Designing a nanobody against a halobacterial Tfx domain protein

The target was the DNA binding protein Tfx C-terminal domain-containing protein from Halobacteria, possibly just one domain of it: MSRANVSSVEASARDNVERAKETVAFAEALSAPVRVEIPAGTDLYDAPQRVYDACDEAGVKVSQTAPDLMKTIGERAGDAVYGREVRERLLVTVAADGRIRVR

The starting nanobody, numbered sequentially along the chain: QVQLVQSGGGLVQAGGSLRLSCAASVRLSDIFNMGWYRQAPGKQRELVADINFKDRPEYADSGKGRFTISRDNAKNTVYLQMNRLKPEDTAVYYCHADLFESPDSEAWGQGTQVTVSS

In silico complex, binder last:
Amino acid sequence: MSRANVSSVEASARDNVERAKETVAFAEALSAPVRVEIPAGTDLYDAPQRVYDACDEAGVKVSQTAPDLMKTIGERAGDAVYGREVRERLLVTVAADGRIRVR
Amino acid sequence: QVQLVQSGGGLVQAGGSLRLSCAASVRLSDIFNMGWYRQAPGKQRELVADINFKDRPEYADSGKGRFTISRDNAKNTVYLQMNRLKPEDTAVYYCHADLFESPDSEAWGQGTQVTVSS
Repeated sequence: MSRANVSSVEASARDNVERAKETVAFAEALSAPVRVEIPAGTDLYDAPQRVYDACDEAGVKVSQTAPDLMKTIGERAGDAVYGREVRERLLVTVAADGRIRVR
Repeated sequence: QVQLVQSGGGLVQAGGSLRLSCAASVRLSDIFNMGWYRQAPGKQRELVADINFKDRPEYADSGKGRFTISRDNAKNTVYLQMNRLKPEDTAVYYCHADLFESPDSEAWGQGTQVTVSS
């Protein structure tokens, strides 16, 4: 097996993977996001379940674990989250591709 | 299990300073909130100061303006700098951490005595 043949196969495989990623991302961007309200006073440990429940109802897959969701929500909520407490109501939106926004 | 190992307590005269240290057995990025509680004889354990994973500190009124909490992520250590100590600050100080991994998780240090003489 020549080095040229292996290199050509690897390049073709990478191209196919990239095109597949682009197609999936485009299809997911066309879907309406899931909206999840997290009330003030919520224990941060309970916030992921609210997101999972809403996304399950909408058929949207969330691949993040509960600890990772807690971290994402805490990072993006600014001063609205401190320690275990959600101090101000949050609106979390989940895109079809799983991207999370917090406002 | 996460272990919190404390150091830095002792006896100091009123007006003096001490720095308490708390080293965690995990990276501080796995801890979403970490801080210090204290318990004086005959009293309930009370929050002194804590700091979240975004390095934002909060302080109880008893130490506000005199105490400073900080993180050193490279050493997995949180510090409590206590200045202008008063006899009323005499207590056992406990390090505490809440972890991302578990909904009910928390870890406590072994406690360190701080004694402030007049």

All structures and effects were determined by computation, not by experiment.

Trial 1. The predicted effect of p.Asp104Tyr, in the nanobody's CDR3, was strongly negative. Asp104 had no steady contact with the target, yet with a large aromatic ring in place of the small acid, the model could not place the binder reliably. The contacts did not explain why, and the starting design remained the baseline.

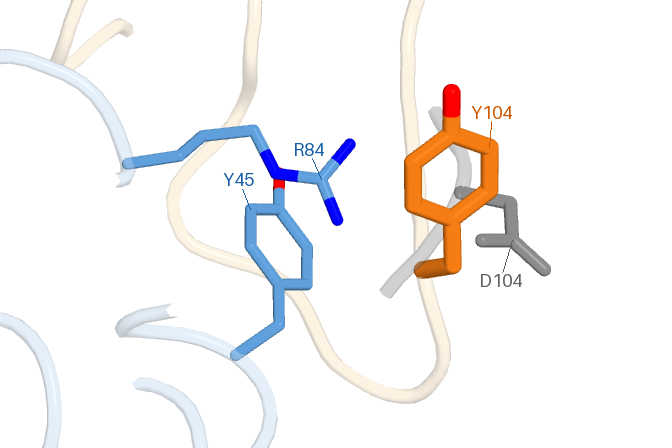
p.Asp104Tyr with target Tyr45 and Arg84, showing the old side chain in gray, the new one in orange and target residues in blue. In every panel, a dashed line is a polar contact in that particular model; the discussion ignores those that don't recur across predictions.

Trial 2. With p.Lys54Arg in CDR2, the nanobody was much less likely to bind, by the model. Lys54 had hydrogen-bonded to the backbone of target Gly74. Arginine kept the positive charge, but no dependable complex emerged to show what its broader tip did. The lysine stayed.

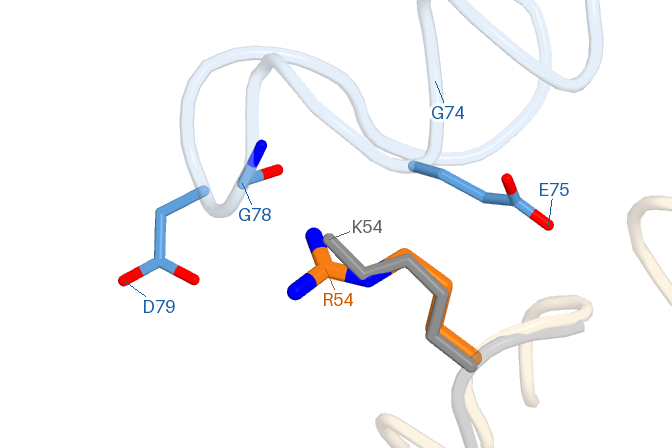
p.Lys54Arg with target Gly74, Glu75, Gly78 and Asp79.

Trial 3. Also in CDR2, p.Arg56Val came out far behind in the prediction. Arg56 had formed a salt bridge with target Asp79, lain against target Tyr82 and shared a backbone hydrogen bond with it, despite the like charge of target Arg87 nearby. The variant had no trustworthy binding position, probably because valine lacks both the reach and the charge. It was dropped.

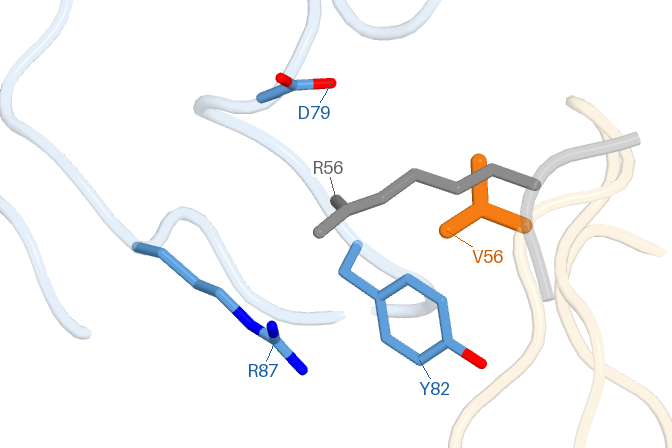
p.Arg56Val with target Asp79, Tyr82 and Arg87.

Trial 4. Together, p.Phe32Leu in CDR1 and p.Asn52Asp in CDR2 gave a large predicted gain and formed the new baseline. Leu32 kept the phenylalanine's contacts with target Tyr45, Gly83 and Arg84 but let go of Met70. Asp52 still rested on target Tyr82 and added a hydrogen bond to the Gly83 backbone.

Elsewhere, binder Arg56 gained hydrogen bonds to the backbone of target Gly78 and Val81 and no longer sat close to Arg87. Binder Asp98 formed a salt bridge with target Arg84, while binder Ser102 lost a backbone hydrogen bond to target Tyr45. The nanobody seemed to settle better against the target's loop, though this trial could not divide the credit between the mutations.

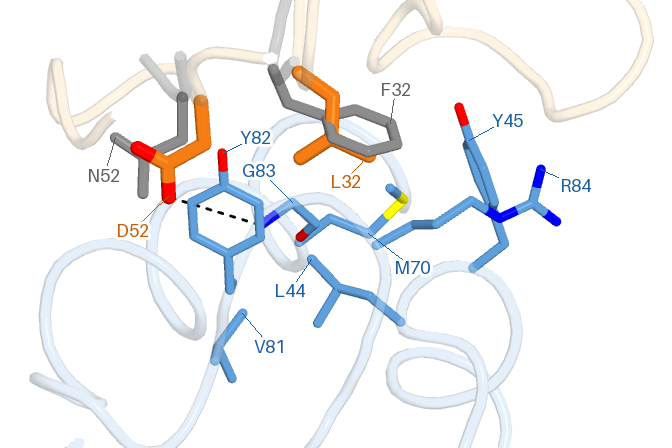
p.Phe32Leu and p.Asn52Asp with target Tyr45, Met70, Tyr82, Gly83 and Arg84.

Trial 5. The CDR1 mutation p.Asn33Gln was expected to help, and it was carried forward. Like the asparagine, Gln33 sat against target Gly83, but it also hydrogen-bonded to the backbone of Arg84. One extra methylene probably brought the amide within reach. Binder Phe100 also picked up contact with target Pro67.

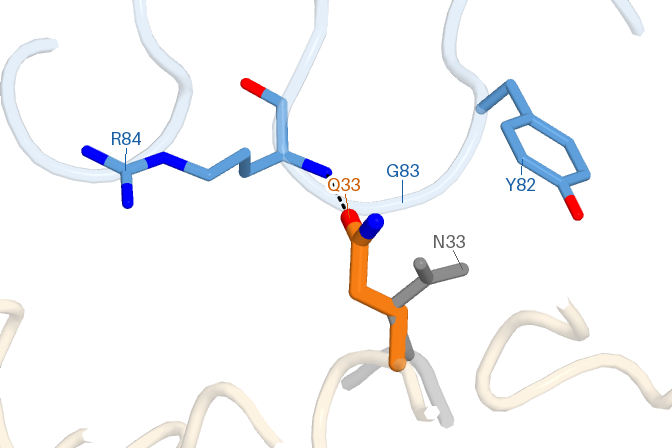
p.Asn33Gln with target Tyr82, Gly83 and Arg84.

Trial 6. In CDR3, p.Asp98Leu came out ahead in the prediction and joined the baseline. The salt bridge from Asp98 to target Arg84 gave way to leucine packing against the same residue. Arginine has a long hydrocarbon stem, and covering it may have been worth more than pairing with its charge, since an acid pays a price for shedding water.

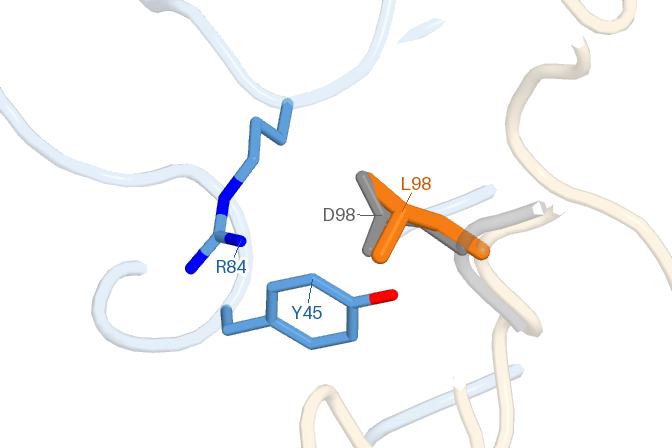
p.Asp98Leu with target Tyr45 and Arg84.

Trial 7. A large predicted loss followed p.Phe100Pro in CDR3. The phenylalanine ring had lain on Met70 and Lys71 of a target helix, and without it the model found no convincing complex. Proline offers much less nonpolar surface and restricts the backbone, either of which could have mattered. Phe100 was retained.

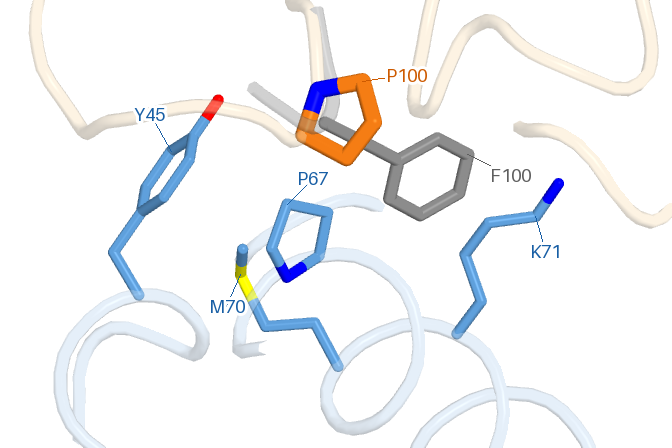
p.Phe100Pro with target Tyr45, Pro67, Met70 and Lys71.

Trial 8. The CDR1 mutation p.Leu32Ile was expected to hurt and was set aside. Isoleucine kept the contacts with target Tyr45, Gly83 and Arg84 and added Met70, while binder Ser102 regained its backbone hydrogen bond to Tyr45. Those additions did not explain the outcome. Branching closer to the backbone may have fitted this spot less well.

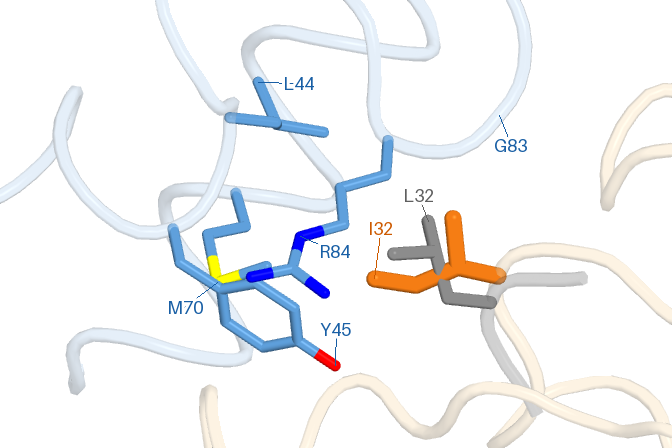
p.Leu32Ile with target Tyr45, Met70, Gly83 and Arg84.

Trial 9. The prediction was essentially unchanged by p.Pro57Gly in CDR2. Proline and glycine both only grazed target Tyr82. Binder Lys54 gained packing on target Gly74, and binder Glu58 a backbone hydrogen bond to Tyr82, with no net benefit. Proline's rigidity seemed dispensable here, but the baseline stayed as it was.

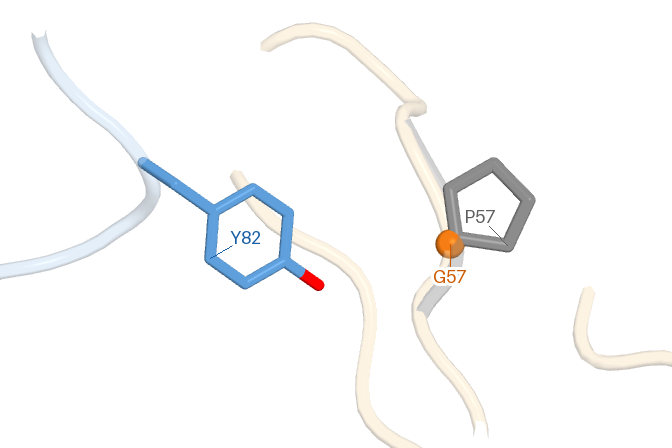
p.Pro57Gly with target Tyr82.

Trial 10. For p.Phe100Ile in CDR3, the predicted effect was negative. Isoleucine still met target Met70 and Lys71 and also reached Pro67, while binder Leu32 gained contact with Met70. As with proline, the ring was gone, suggesting that a broad, flat face suited this helix better than a compact aliphatic group. The mutation was not kept.

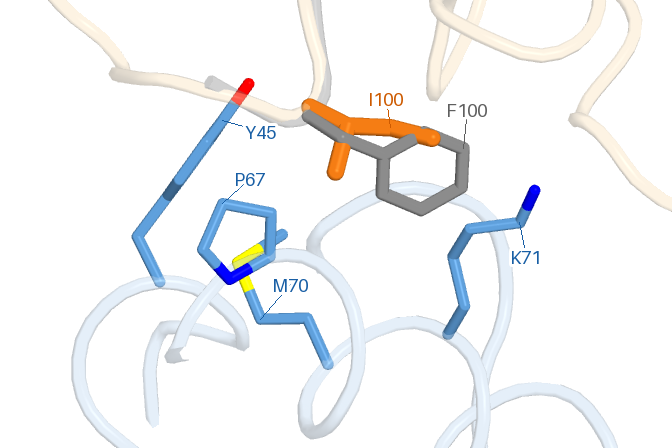
p.Phe100Ile with target Pro67, Met70 and Lys71.

Trial 11. Pairing p.Ser29Glu in CDR1 with p.Lys54Arg in CDR2 left the nanobody about as likely to bind, by the model, and neither was adopted. Glu29 kept serine's backbone hydrogen bond to target Lys71 without forming a salt bridge. Arg54 preserved the hydrogen bonds that lysine now made to the backbone of target Gly74 and Gly78, and added packing on Glu75 and Gly78. Arginine's failure in trial 2 therefore depended on context, with either Glu29 or the mutations adopted since then making it tolerable.

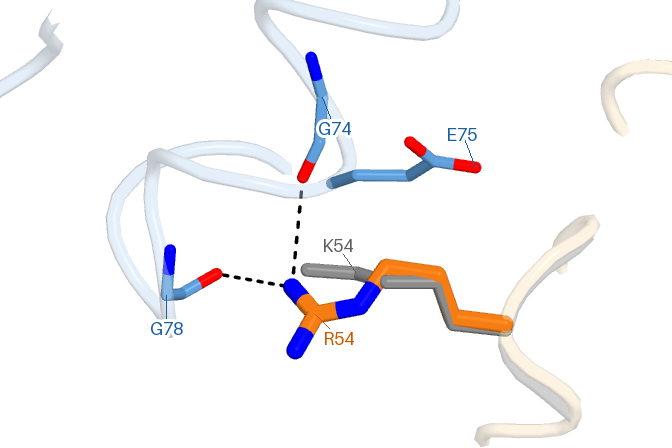
p.Lys54Arg with target Gly74, Glu75 and Gly78.

Trial 12. Neither a gain nor a loss was predicted for p.Pro103Arg in CDR3. Arginine lay against target Tyr45, as proline had, and added salt bridges to Asp43 and Asp46. It also came close to positively charged target Arg84, which may have cancelled the benefit. Pro103 remained.

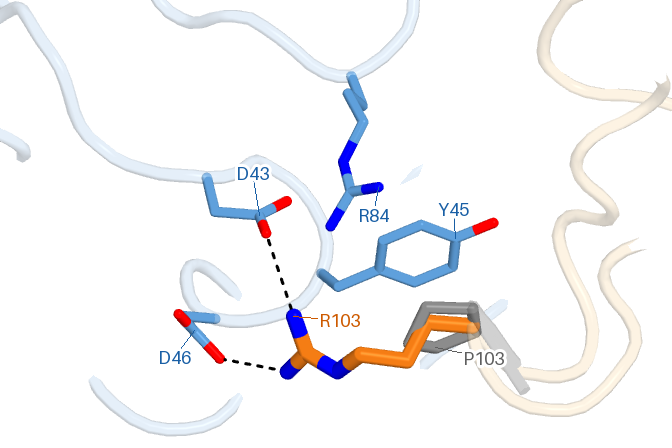
p.Pro103Arg with target Asp43, Tyr45, Asp46 and Arg84.

Trial 13. The variant with p.Leu98Pro in CDR3 fell far behind in the prediction and was discarded. Leucine's packing on target Arg84 disappeared, and proline only brushed Tyr45. Nonpolar character alone was apparently not enough without the reach to cover Arg84, and proline may also have distorted the base of the loop.

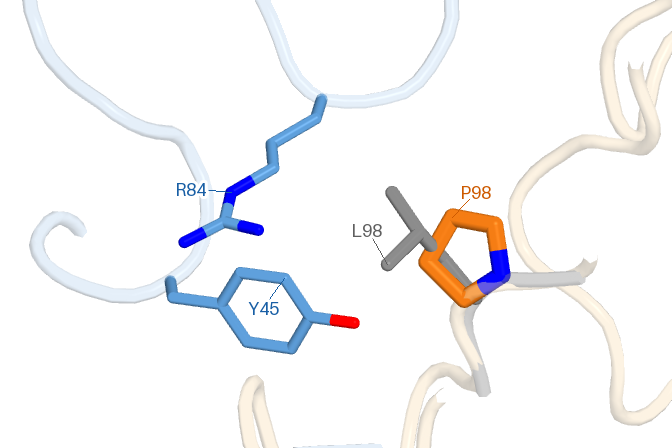
p.Leu98Pro with target Tyr45 and Arg84.

Trial 14. Combining p.Gln33Ala in CDR1 with p.Arg56Ser in CDR2 was expected to hurt badly. Gln33 had engaged target Gly83 and Arg84, while Arg56 had linked target Gly78, Asp79, Val81 and Tyr82. With both side chains cut short, the model gave no reliable arrangement. Their separate costs were unknown, though the result agreed with the loss of Arg56 in trial 3. Both original residues stayed.

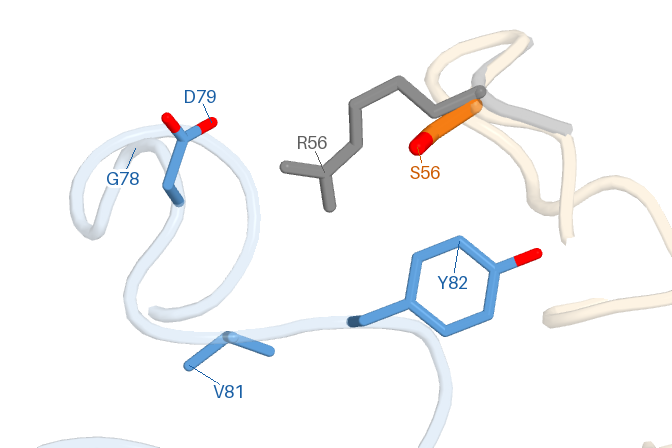
p.Arg56Ser, laid onto the earlier design's pose, with target Gly78, Asp79, Val81 and Tyr82.

Trial 15. In CDR3, p.Glu101Tyr brought a predicted loss and was not taken further. Glutamate and tyrosine each made only glancing contact with target Pro67. The ring found no new surface to cover, but the contacts offered no clear reason for the decline.

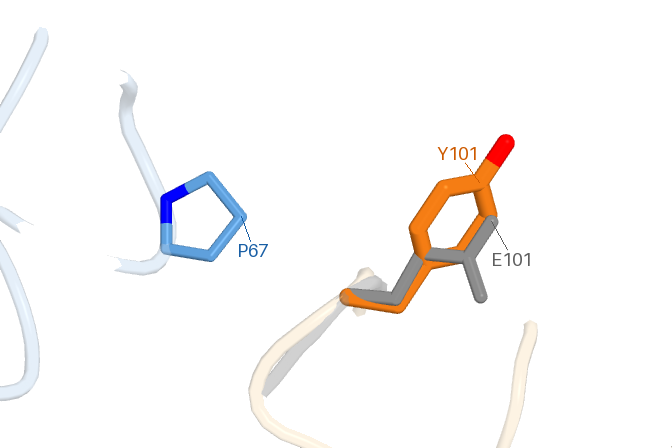
p.Glu101Tyr with target Pro67.

Trial 16. Restoring the starting CDR1 residue with p.Leu32Phe made the nanobody far less likely to bind, by the model. The ring added target Leu44 and Met70 to leucine's contacts. However, binder Gln33 lost its hold on target Gly83 and Arg84, and binder Asp50 lost a backbone hydrogen bond to target Tyr82, although binder Pro57 gained one. The bulkier residue may have pushed its neighbors out of place. Leu32 stayed, and this single reversal suggested that it had contributed to the gain in trial 4.

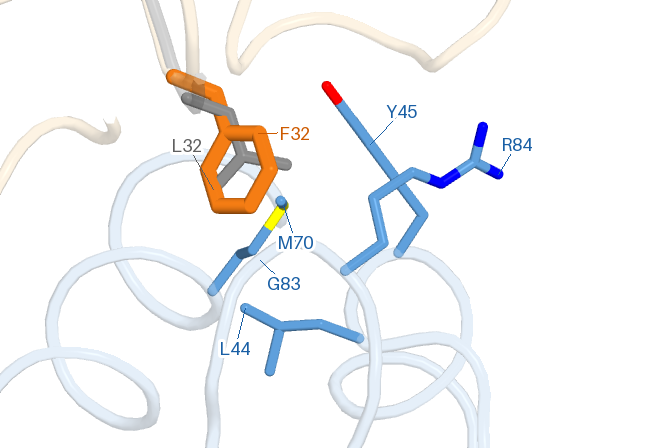
p.Leu32Phe with target Leu44, Tyr45, Met70, Gly83 and Arg84.

Trial 17. The CDR2 pair p.Asp50Met and p.Asp52Leu came out level in the prediction and was not adopted. Asp50 had packed and hydrogen-bonded with target Tyr82, whereas Met50 made no lasting contact. Leu52 stayed on Tyr82 and traded the hydrogen bond to target Gly83 for packing. Binder Leu32 lost contact with Gly83, and binder Gln33 with both Gly83 and Arg84. New contacts may have compensated: binder Phe53 reached target Leu44, and binder Lys54 packed on target Gly74 and hydrogen-bonded to the Val81 backbone.

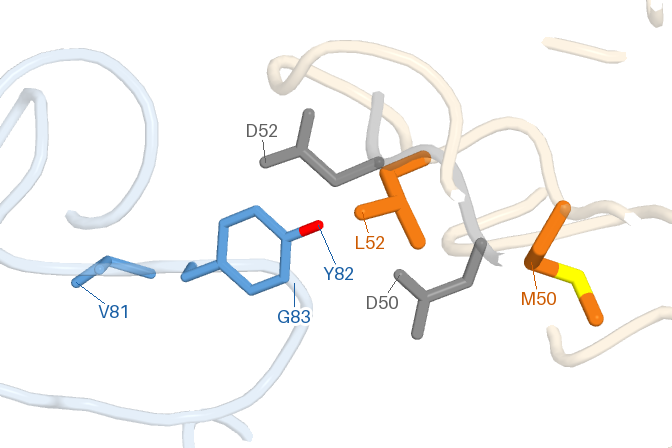
p.Asp50Met and p.Asp52Leu with target Val81, Tyr82 and Gly83.

The best design overall was the baseline reached in trial 6, carrying p.Phe32Leu, p.Asn33Gln, p.Asn52Asp and p.Asp98Leu. It came out far ahead of the start in the prediction, with a confidently modelled interface: QVQLVQSGGGLVQAGGSLRLSCAASVRLSDILQMGWYRQAPGKQRELVADIDFKDRPEYADSGKGRFTISRDNAKNTVYLQMNRLKPEDTAVYYCHALLFESPDSEAWGQGTQVTVSS

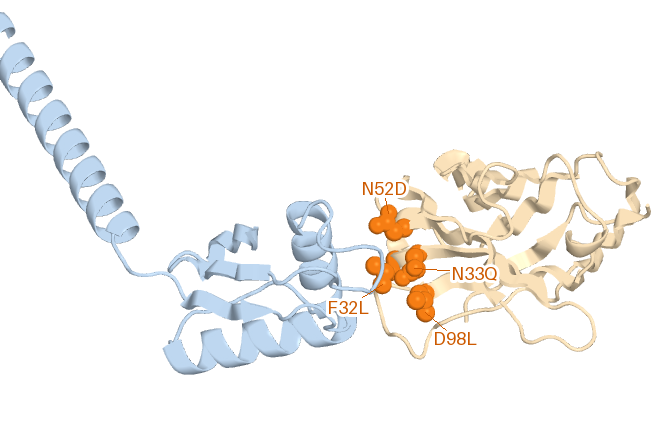
The final complex, with the target in pale blue, the nanobody in pale orange and the side chains that differ from the start as orange spheres.

The predictions favored a binder that gripped the target's loop from Gly78 to Arg84 and covered the neighboring helices. In CDR2, that meant a long, positive Arg56 to pair with target Asp79 and bond to the loop's backbone, with binder Lys54 reaching target Gly74 and Gly78. Binder Asp50, Asp52 and Glu58 gathered around target Tyr82, although the first two could be replaced together without a predicted loss.

Around target Gly83 and Arg84, the model preferred leucine at binder position 32, glutamine at 33 to reach the backbone, and leucine at 98 for nonpolar packing. On the helices, it favored an aromatic ring at binder position 100 over target Met70 and Lys71, while binder Leu99 and Pro103 met target Tyr45.

The predictions argued against shortening binder Arg56, putting proline at 98 or 100, using isoleucine at 32 or 100, restoring phenylalanine at 32, and placing tyrosine at 101 or 104. Extra contacts and salt bridges did not reliably bring a predicted gain, and the shape and reach of each side chain appeared to matter more.